The target was a PadR family transcriptional regulator from Actinomycetes.

Target sequence: MTTPTQAVLRVLLDGPEREHYGLELGTQAGLPSGTLYPILARLEQAGWVESRWEDPETHVHEGRPRRRYYRITPDGAEQSRAAIARAQRRRPVPGRLLRPGPVTGGGS

Starting binder: SSEKEEIAAHIEDMIEELERYYRYDRRANRRIERIKRVLARVKRSGSDDFSEVFDLLQAFEEEMERLRRQ

Here is the predicted structure of the unmutated complex.
């Protein structure tokens, strides 16, 4: 998983039930549109992201073109969390990180 | 269809919405036509790099928003 793709997924995961306008996603992920939209297309192809056009009447009242909105799917959220966790494990993680501490020691 | 064809179709949907919205704005339409020519060039090539097309779309939206604010 590339760093730009991870940035996009982190933004989507922060609000998984929210729909995101593409320019807002790019700003939040720190990516130009030329990088952002191919990532969204690949994620949509994989079924991790879905998109829709906003209702026609909404944009008329706001005086702008219709926007396309993106949202992470339930499968995408699950897969993204796993992929991000896997990327973090590639950095050397001391065995102590896996220690169930007092917090998980509600059972220890 | 291939990933290239799907991305191109997505861009075409975005462009169609802009053409519909700006149908009476000659300056906007000239810029949209330029973006369409760049898209056509990428579609004809062996490249699937649509970065320039997306950057042009963003620049267009930013400029139209700037004009609306003044």
């Amino acid at each position: 998983m590339t760093t730009p793709t991870q940035a996009v997924l982190r933004v989507l995961l922060d609000g998984p039930e929210r729909e995101h306008y593409g320019l807002e996603l790019g700003t939040q992920a720190g990516l130009p549109s030329g990088t952002l939209y191919p990532i969204l297309a690949r994620l949509e192809q994989a079924g991790w992201v879905e998109s829709r056009w906003e209702d026609p009447e909404t944009h008329v009242h706001e005086g702008r073109p219709r926007r396309r909105y993106y949202r992470i799917t339930p499968d995408g959220a699950e897969q993204s969390r796993a992929a991000i966790a896997r990327a973090q494990r590639r950095r050397p993680v001391p065995g102590r990180l896996l220690r169930p501490g007092p917090v998980t020691g509600g059972g220890s | 269809s291939s990933e290239k064809e799907e991305i191109a179709a997505h861009i075409e949907d975005m462009i169609e919405e802009l053409e519909r919205y700006y149908r009476y704005d000659r300056r906007a339409n000239r810029r949209i036509e330029r973006i369409k020519r760049v898209l056509a060039r990428v579609k004809r090539s062996g490249s699937d790099d649509f970065s320039e097309v997306f950057d042009l779309l963003q620049a267009f939206e930013e400029e139209m928003e700037r004009l609306r604010r003044q």

All structures and changes in binding reported here were predicted, not measured.

## Design 1: E6->Q

It was through E6->Q that the binder was modified, and its predicted affinity held about steady. E6, on the binder's first helix, had packed against and hydrogen-bonded to target Q45, and glutamine did both as well, so the negative charge appeared dispensable. Elsewhere, binder E17 traded a hydrogen bond to the backbone of target R66 for a salt bridge with that residue. The starting design remained the incumbent.

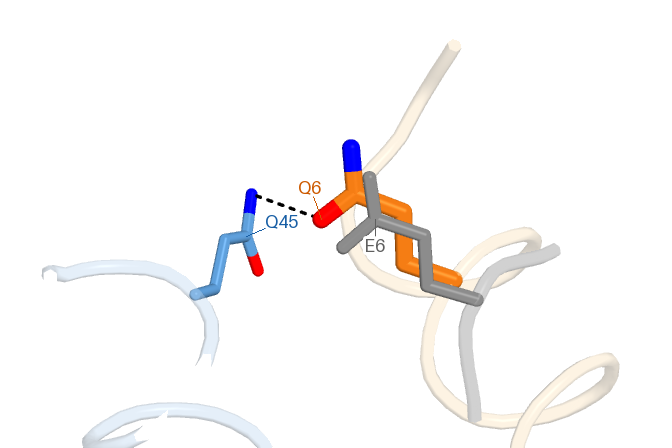
E6->Q beside target Q45, with the old side chain gray, the new one orange and target residues blue. Each close-up shows one of several predicted models, with close polar atoms joined by dashes; only those that persist from model to model count as bonds in the text.

## Design 2: R20->N and S51->T

Per the model, binding after R20->N and S51->T moved neither up nor down to speak of. On the first helix, R20 had hydrogen-bonded to target H59, whereas the shorter asparagine found no lasting partner. On the third helix, threonine lay against target G34 just as serine had. The bond to H59 seemed expendable, although the paired replacements could have offset each other. Neither was kept.

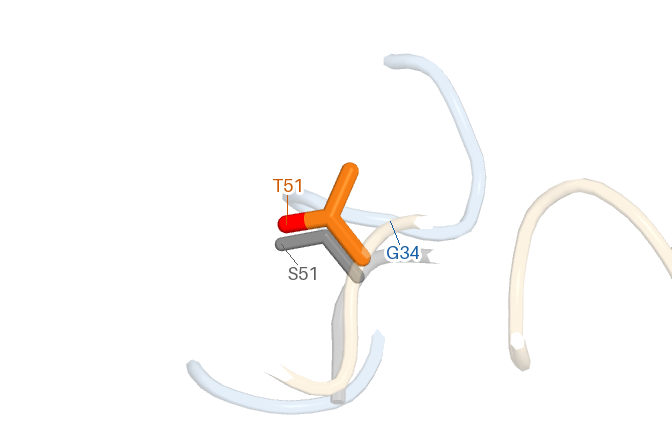
S51->T beside target G34.

## Design 3: D13->G and E17->G

Incorporating D13->G and E17->G reduced predicted affinity. Both positions lay on the first helix, where D13 only grazed target W53, while E17 packed against target W53 and R66 and hydrogen-bonded to the R66 backbone. The variant could not be placed reliably on the target. Glycine removes the side chain and tends to loosen a helix, and either effect could have mattered at either position. The incumbent stayed.

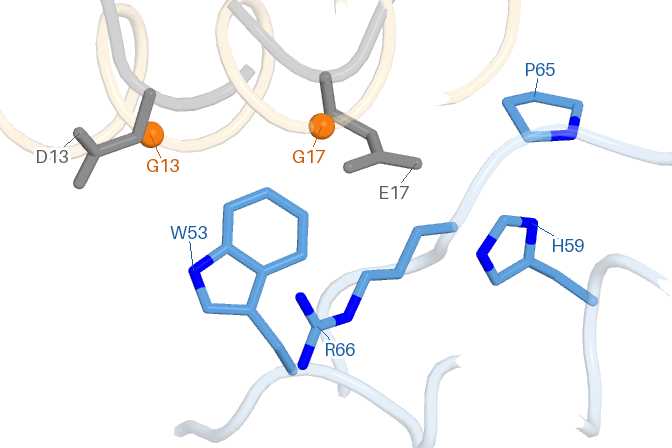
D13->G and E17->G with target W53, H59, P65 and R66.

## Design 4: Y22->H

The binder was modified through Y22->H, and its predicted affinity fell. Y22, on the first helix, had rested against P65 in a target loop, and the histidine variant yielded no trustworthy complex. Aromatic rings pack well against proline, and the smaller, more polar imidazole was perhaps a poorer partner. Tyrosine was retained.

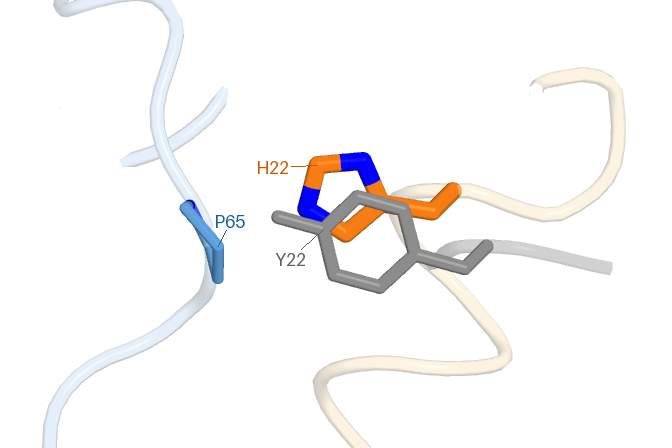
Y22->H beside target P65.

## Design 5: E17->L

Per the model, binding after E17->L moved sharply downward, and the binder's placement became uncertain. Leucine could in principle have packed against target W53, but it could neither hydrogen-bond to target R66 nor complement its positive charge. This suggested that the site needed glutamate's polar end as well as its carbon chain. The replacement was dropped.

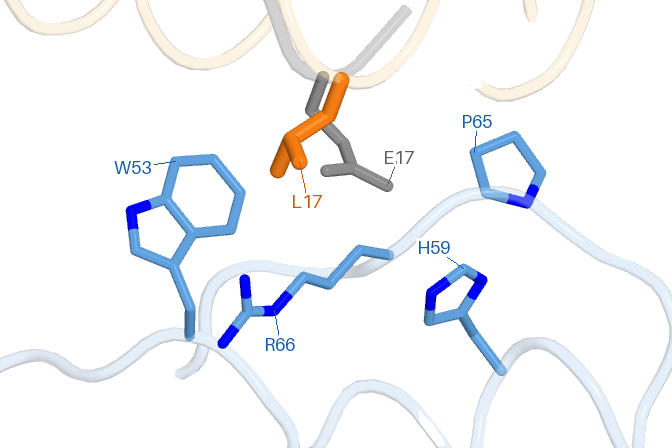
E17->L with target W53, H59, P65 and R66.

## Design 6: M14->L

Incorporating M14->L boosted predicted affinity. On the first helix, methionine had only brushed target Y37 and W53, while leucine packed properly against W53. Leucine is branched, less flexible than methionine and comfortable in a helix, so it plausibly offered the tryptophan ring a firmer hydrophobic surface. This design became the incumbent.

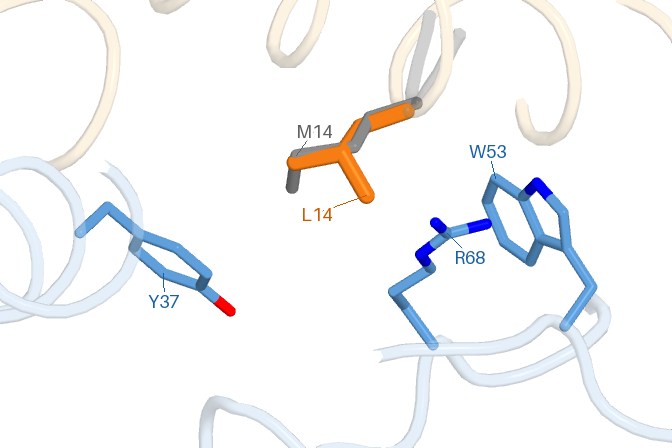
M14->L with target Y37, W53 and R68.

## Design 7: E17->R

It was through E17->R that the new incumbent was modified, and its predicted affinity fell steeply. No dependable binding arrangement emerged. The replacement put a positive charge where glutamate had met target W53 and R66, so repulsion from R66 was a reasonable suspect. Uncharged leucine had also fared very poorly, however, which pointed to the loss of the carboxylate as the shared problem. E17 stayed.

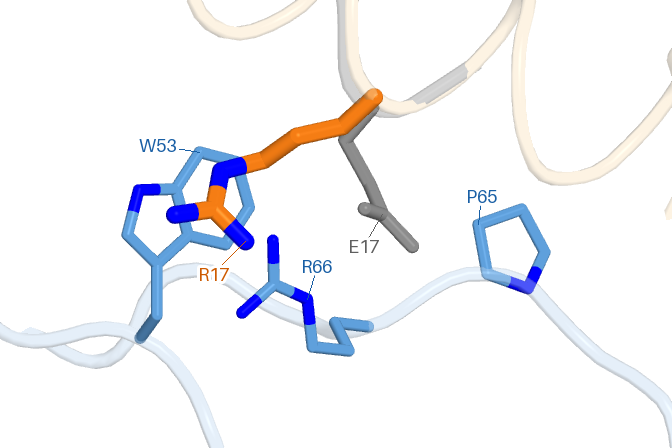
E17->R laid onto the earlier design's pose, with target W53, P65 and R66.

## Design 8: R68->M

Per the model, binding after R68->M in the binder moved far downward, leaving no reliable complex. This arginine, near the end of the third helix, had hydrogen-bonded to the backbone of target E62 and packed against target G63 and R64. It also sat close to the like charges of target R64 and R67, so a neutral residue might have looked attractive. Methionine's side chain could not donate the hydrogen bond, though, and that loss may have outweighed any relief from repulsion. Arginine was retained.

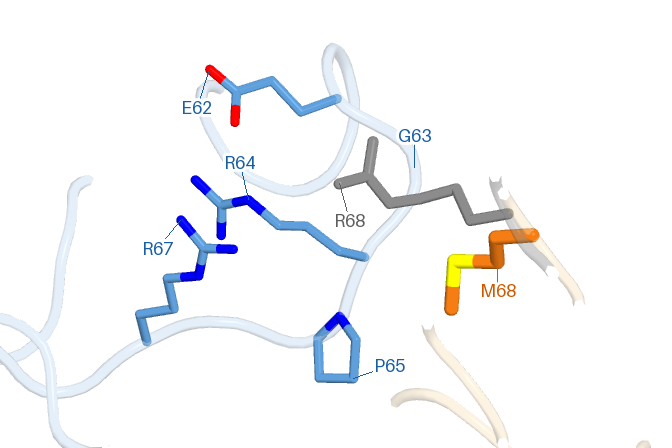
Binder R68->M with target E62, G63, R64, P65 and R67.

## Design 9: E17->T

Incorporating E17->T greatly reduced predicted affinity, and the binder again had no well-defined position. Threonine is polar, but it is short, uncharged and less suited to a helix. It probably could not span the distance to target W53 and R66 as glutamate had. Taken with the earlier replacements here, this argued for a long acidic side chain, and the incumbent was unchanged.

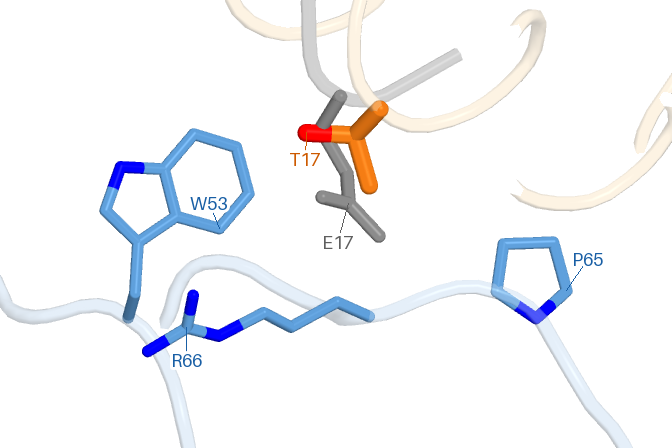
E17->T with target W53, P65 and R66.

## Design 10: F54->Y

The binder was modified through F54->Y, and its predicted affinity declined. On the third helix, phenylalanine had packed against target S33, G34 and Y37. Tyrosine kept S33 and Y37 but touched P38 in place of G34, and binder E17 lost its hydrogen bond to the backbone of target R66. The added hydroxyl gained no hydrogen bond with the target and may have nudged the ring out of its preferred fit. F54 stayed.

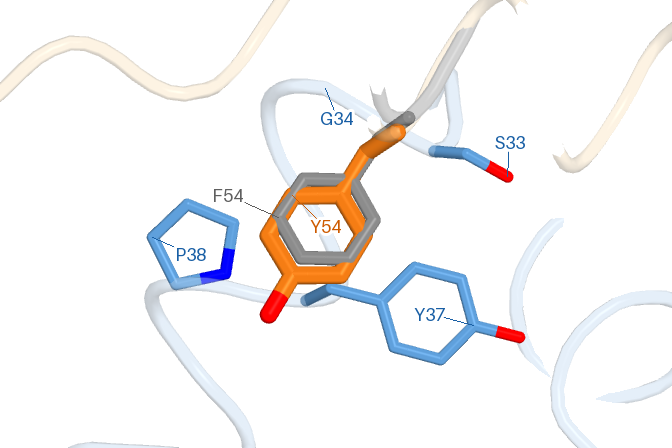
F54->Y with target S33, G34, Y37 and P38.

## Design 11: D13->F

Per the model, binding after D13->F moved steeply downward, with no credible placement of the binder. D13 had made only glancing contact with target W53, so its contacts did not explain the size of the drop. A bulky ring may have crowded the interface, or the negative charge may have been useful near the target's arginines. The replacement was discarded.

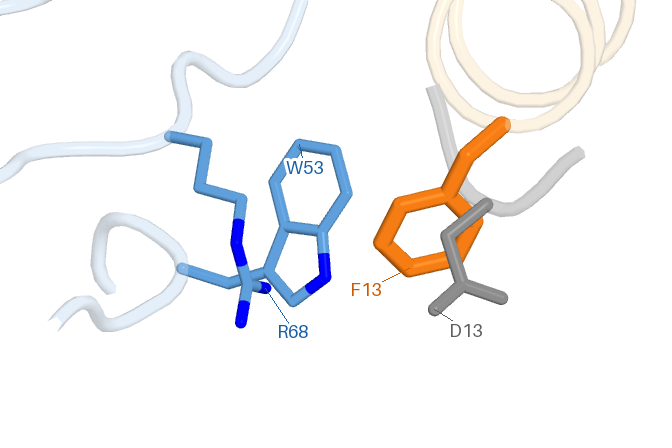
D13->F with target W53 and R68.

## Design 12: Y21->Q

Incorporating Y21->Q reduced predicted affinity. On the first helix, tyrosine had packed along target loop residues G63, R64 and P65 and hydrogen-bonded to the backbone of G63 and R64. Glutamine bonded to the backbone of target R64 and R66 and packed against target H59 and P65.

The surroundings shifted too. Binder H10, L14 and M64 picked up contacts with target A41, R68 and P65, respectively, while binder L18 left P65 and E17 lost its bond to the R66 backbone. Hydrogen bonds to the loop apparently could not make up for a broad aromatic surface. The incumbent stood.

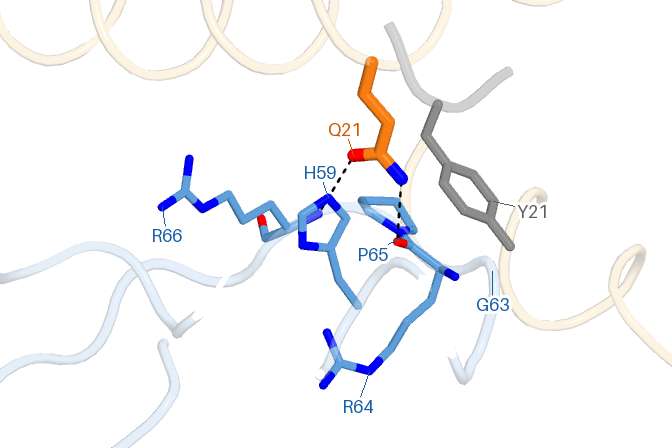
Y21->Q with target H59, G63, R64, P65 and R66.

## Design 13: I7->L

It was through I7->L that the binder was modified, and its predicted affinity rose substantially. In the incumbent, this first-helix isoleucine had packed against target P38, whereas leucine reached both P38 and Y37. Binder L14 also gained contact with Y37, while binder F54 lost its contact with target G34. Leucine branches farther from the backbone than its isomer, which likely let it fit this hydrophobic patch more closely. The design became the incumbent, carrying L7 and L14.

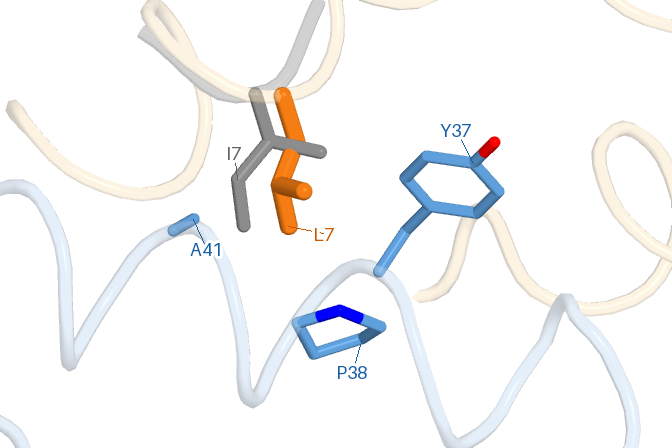
I7->L with target Y37, P38 and A41.

## Design 14: Y21->P

Per the model, binding after Y21->P moved far downward, and no convincing complex formed. The tyrosine had covered target H59, G63, R64 and P65 and hydrogen-bonded to the loop's backbone. Proline offers much less surface and lacks the amide hydrogen needed within a helix, so it probably both stripped away packing and distorted the first helix. It was not carried forward.

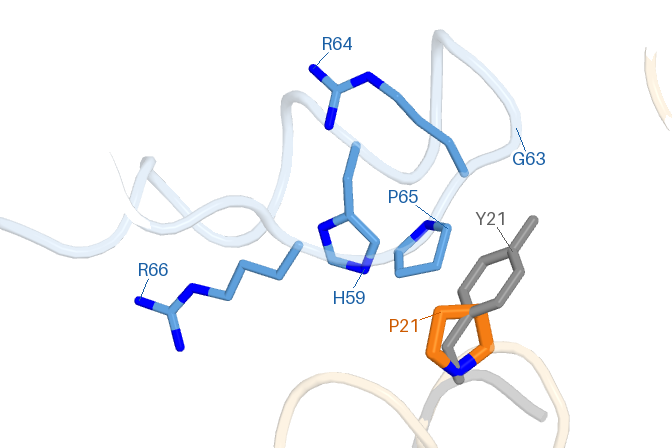
Y21->P laid onto the earlier design's pose, with target H59, G63, R64, P65 and R66.

## Design 15: Y21->W and D55->N

Incorporating Y21->W and D55->N boosted predicted affinity. Tryptophan gave up tyrosine's hydrogen bonds to the backbone of target G63 and R64, but kept the packing against target H59, G63, R64 and P65 and extended it to V60. On the third helix, asparagine preserved aspartate's hydrogen bond to the backbone of target G34. Binder L14 lost contact with target Y37.

The wider ring was a plausible source of the gain, consistent with the setbacks from glutamine and proline, but neither replacement was tested alone. Both entered the new incumbent.

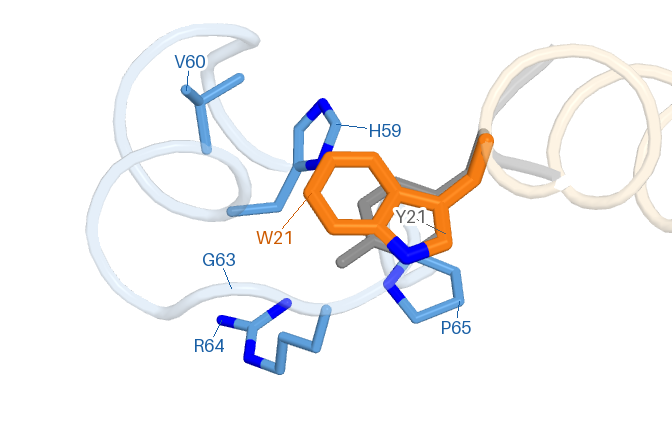
Y21->W with target H59, V60, G63, R64 and P65.

## Design 16: L7->I and F54->T

The binder was modified through L7->I and F54->T, and its predicted affinity fell. Leucine had packed against target Y37, P38 and A41, and isoleucine exchanged Y37 for R42. Phenylalanine had covered target S33 and Y37, while threonine touched G34, Y37 and P38 and hydrogen-bonded to the G34 backbone.

Nearby, binder H10 shifted its packing from target Y37 to A41 and Y70, and L14 regained Y37. Binder S51 lost contact with target G34, and Q58 lost its bond to the backbone of target S33. Because this design reversed the favorable I7->L, the decline could not be pinned on threonine. Neither replacement was kept.

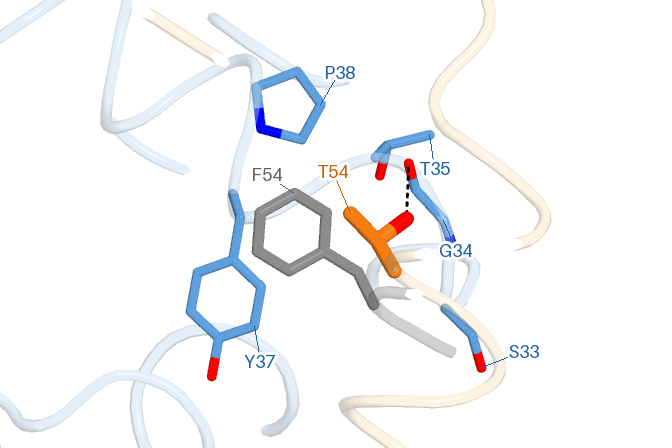
F54->T with target S33, G34, T35, Y37 and P38.

## The final design and the target's preferences

Design 15 was the best overall, combining I7->L, M14->L, Y21->W and D55->N. It had a confidently modelled interface and was predicted to bind far better than the starting design.

Final binder: SSEKEELAAHIEDLIEELERWYRYDRRANRRIERIKRVLARVKRSGSDDFSEVFNLLQAFEEEMERLRRQ

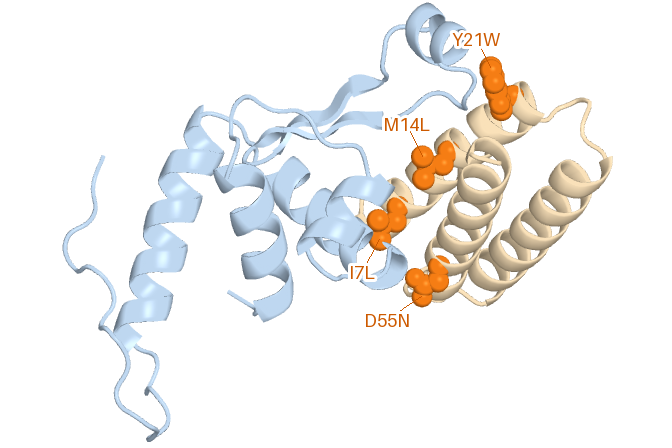
The final complex, with the target pale blue, the binder pale orange and side chains that differ from the start as orange spheres.

The predictions favored well-fitted hydrophobic side chains on the binder's first helix: leucine at 7 against target Y37, P38 and A41, and leucine at 14 near target W53. They also favored aromatics along the target's loop, with tryptophan (tested only alongside N55) or tyrosine at 21, and tyrosine at 22 against target P65. Glutamate at 17 was preferred to every alternative tried, and in the final model it packed against target W53 and formed a salt bridge with R66.

On the third helix, the predictions favored phenylalanine at 54 against target S33 and Y37, and arginine at 68 bonding to the backbone of target E62. Binder N55 and Q58 hydrogen-bonded to target G34 and S33, respectively, though Q58 was never varied. Binder positions 6, 20 and 51 appeared to tolerate the polar replacements tried.

The changes to avoid, by these predictions, were removing the acid at 17, placing a bulky ring at 13, putting glycines at both 13 and 17, shrinking the aromatics at 21 or 22, adding a hydroxyl to F54, returning to isoleucine at 7, and exchanging binder R68 for methionine.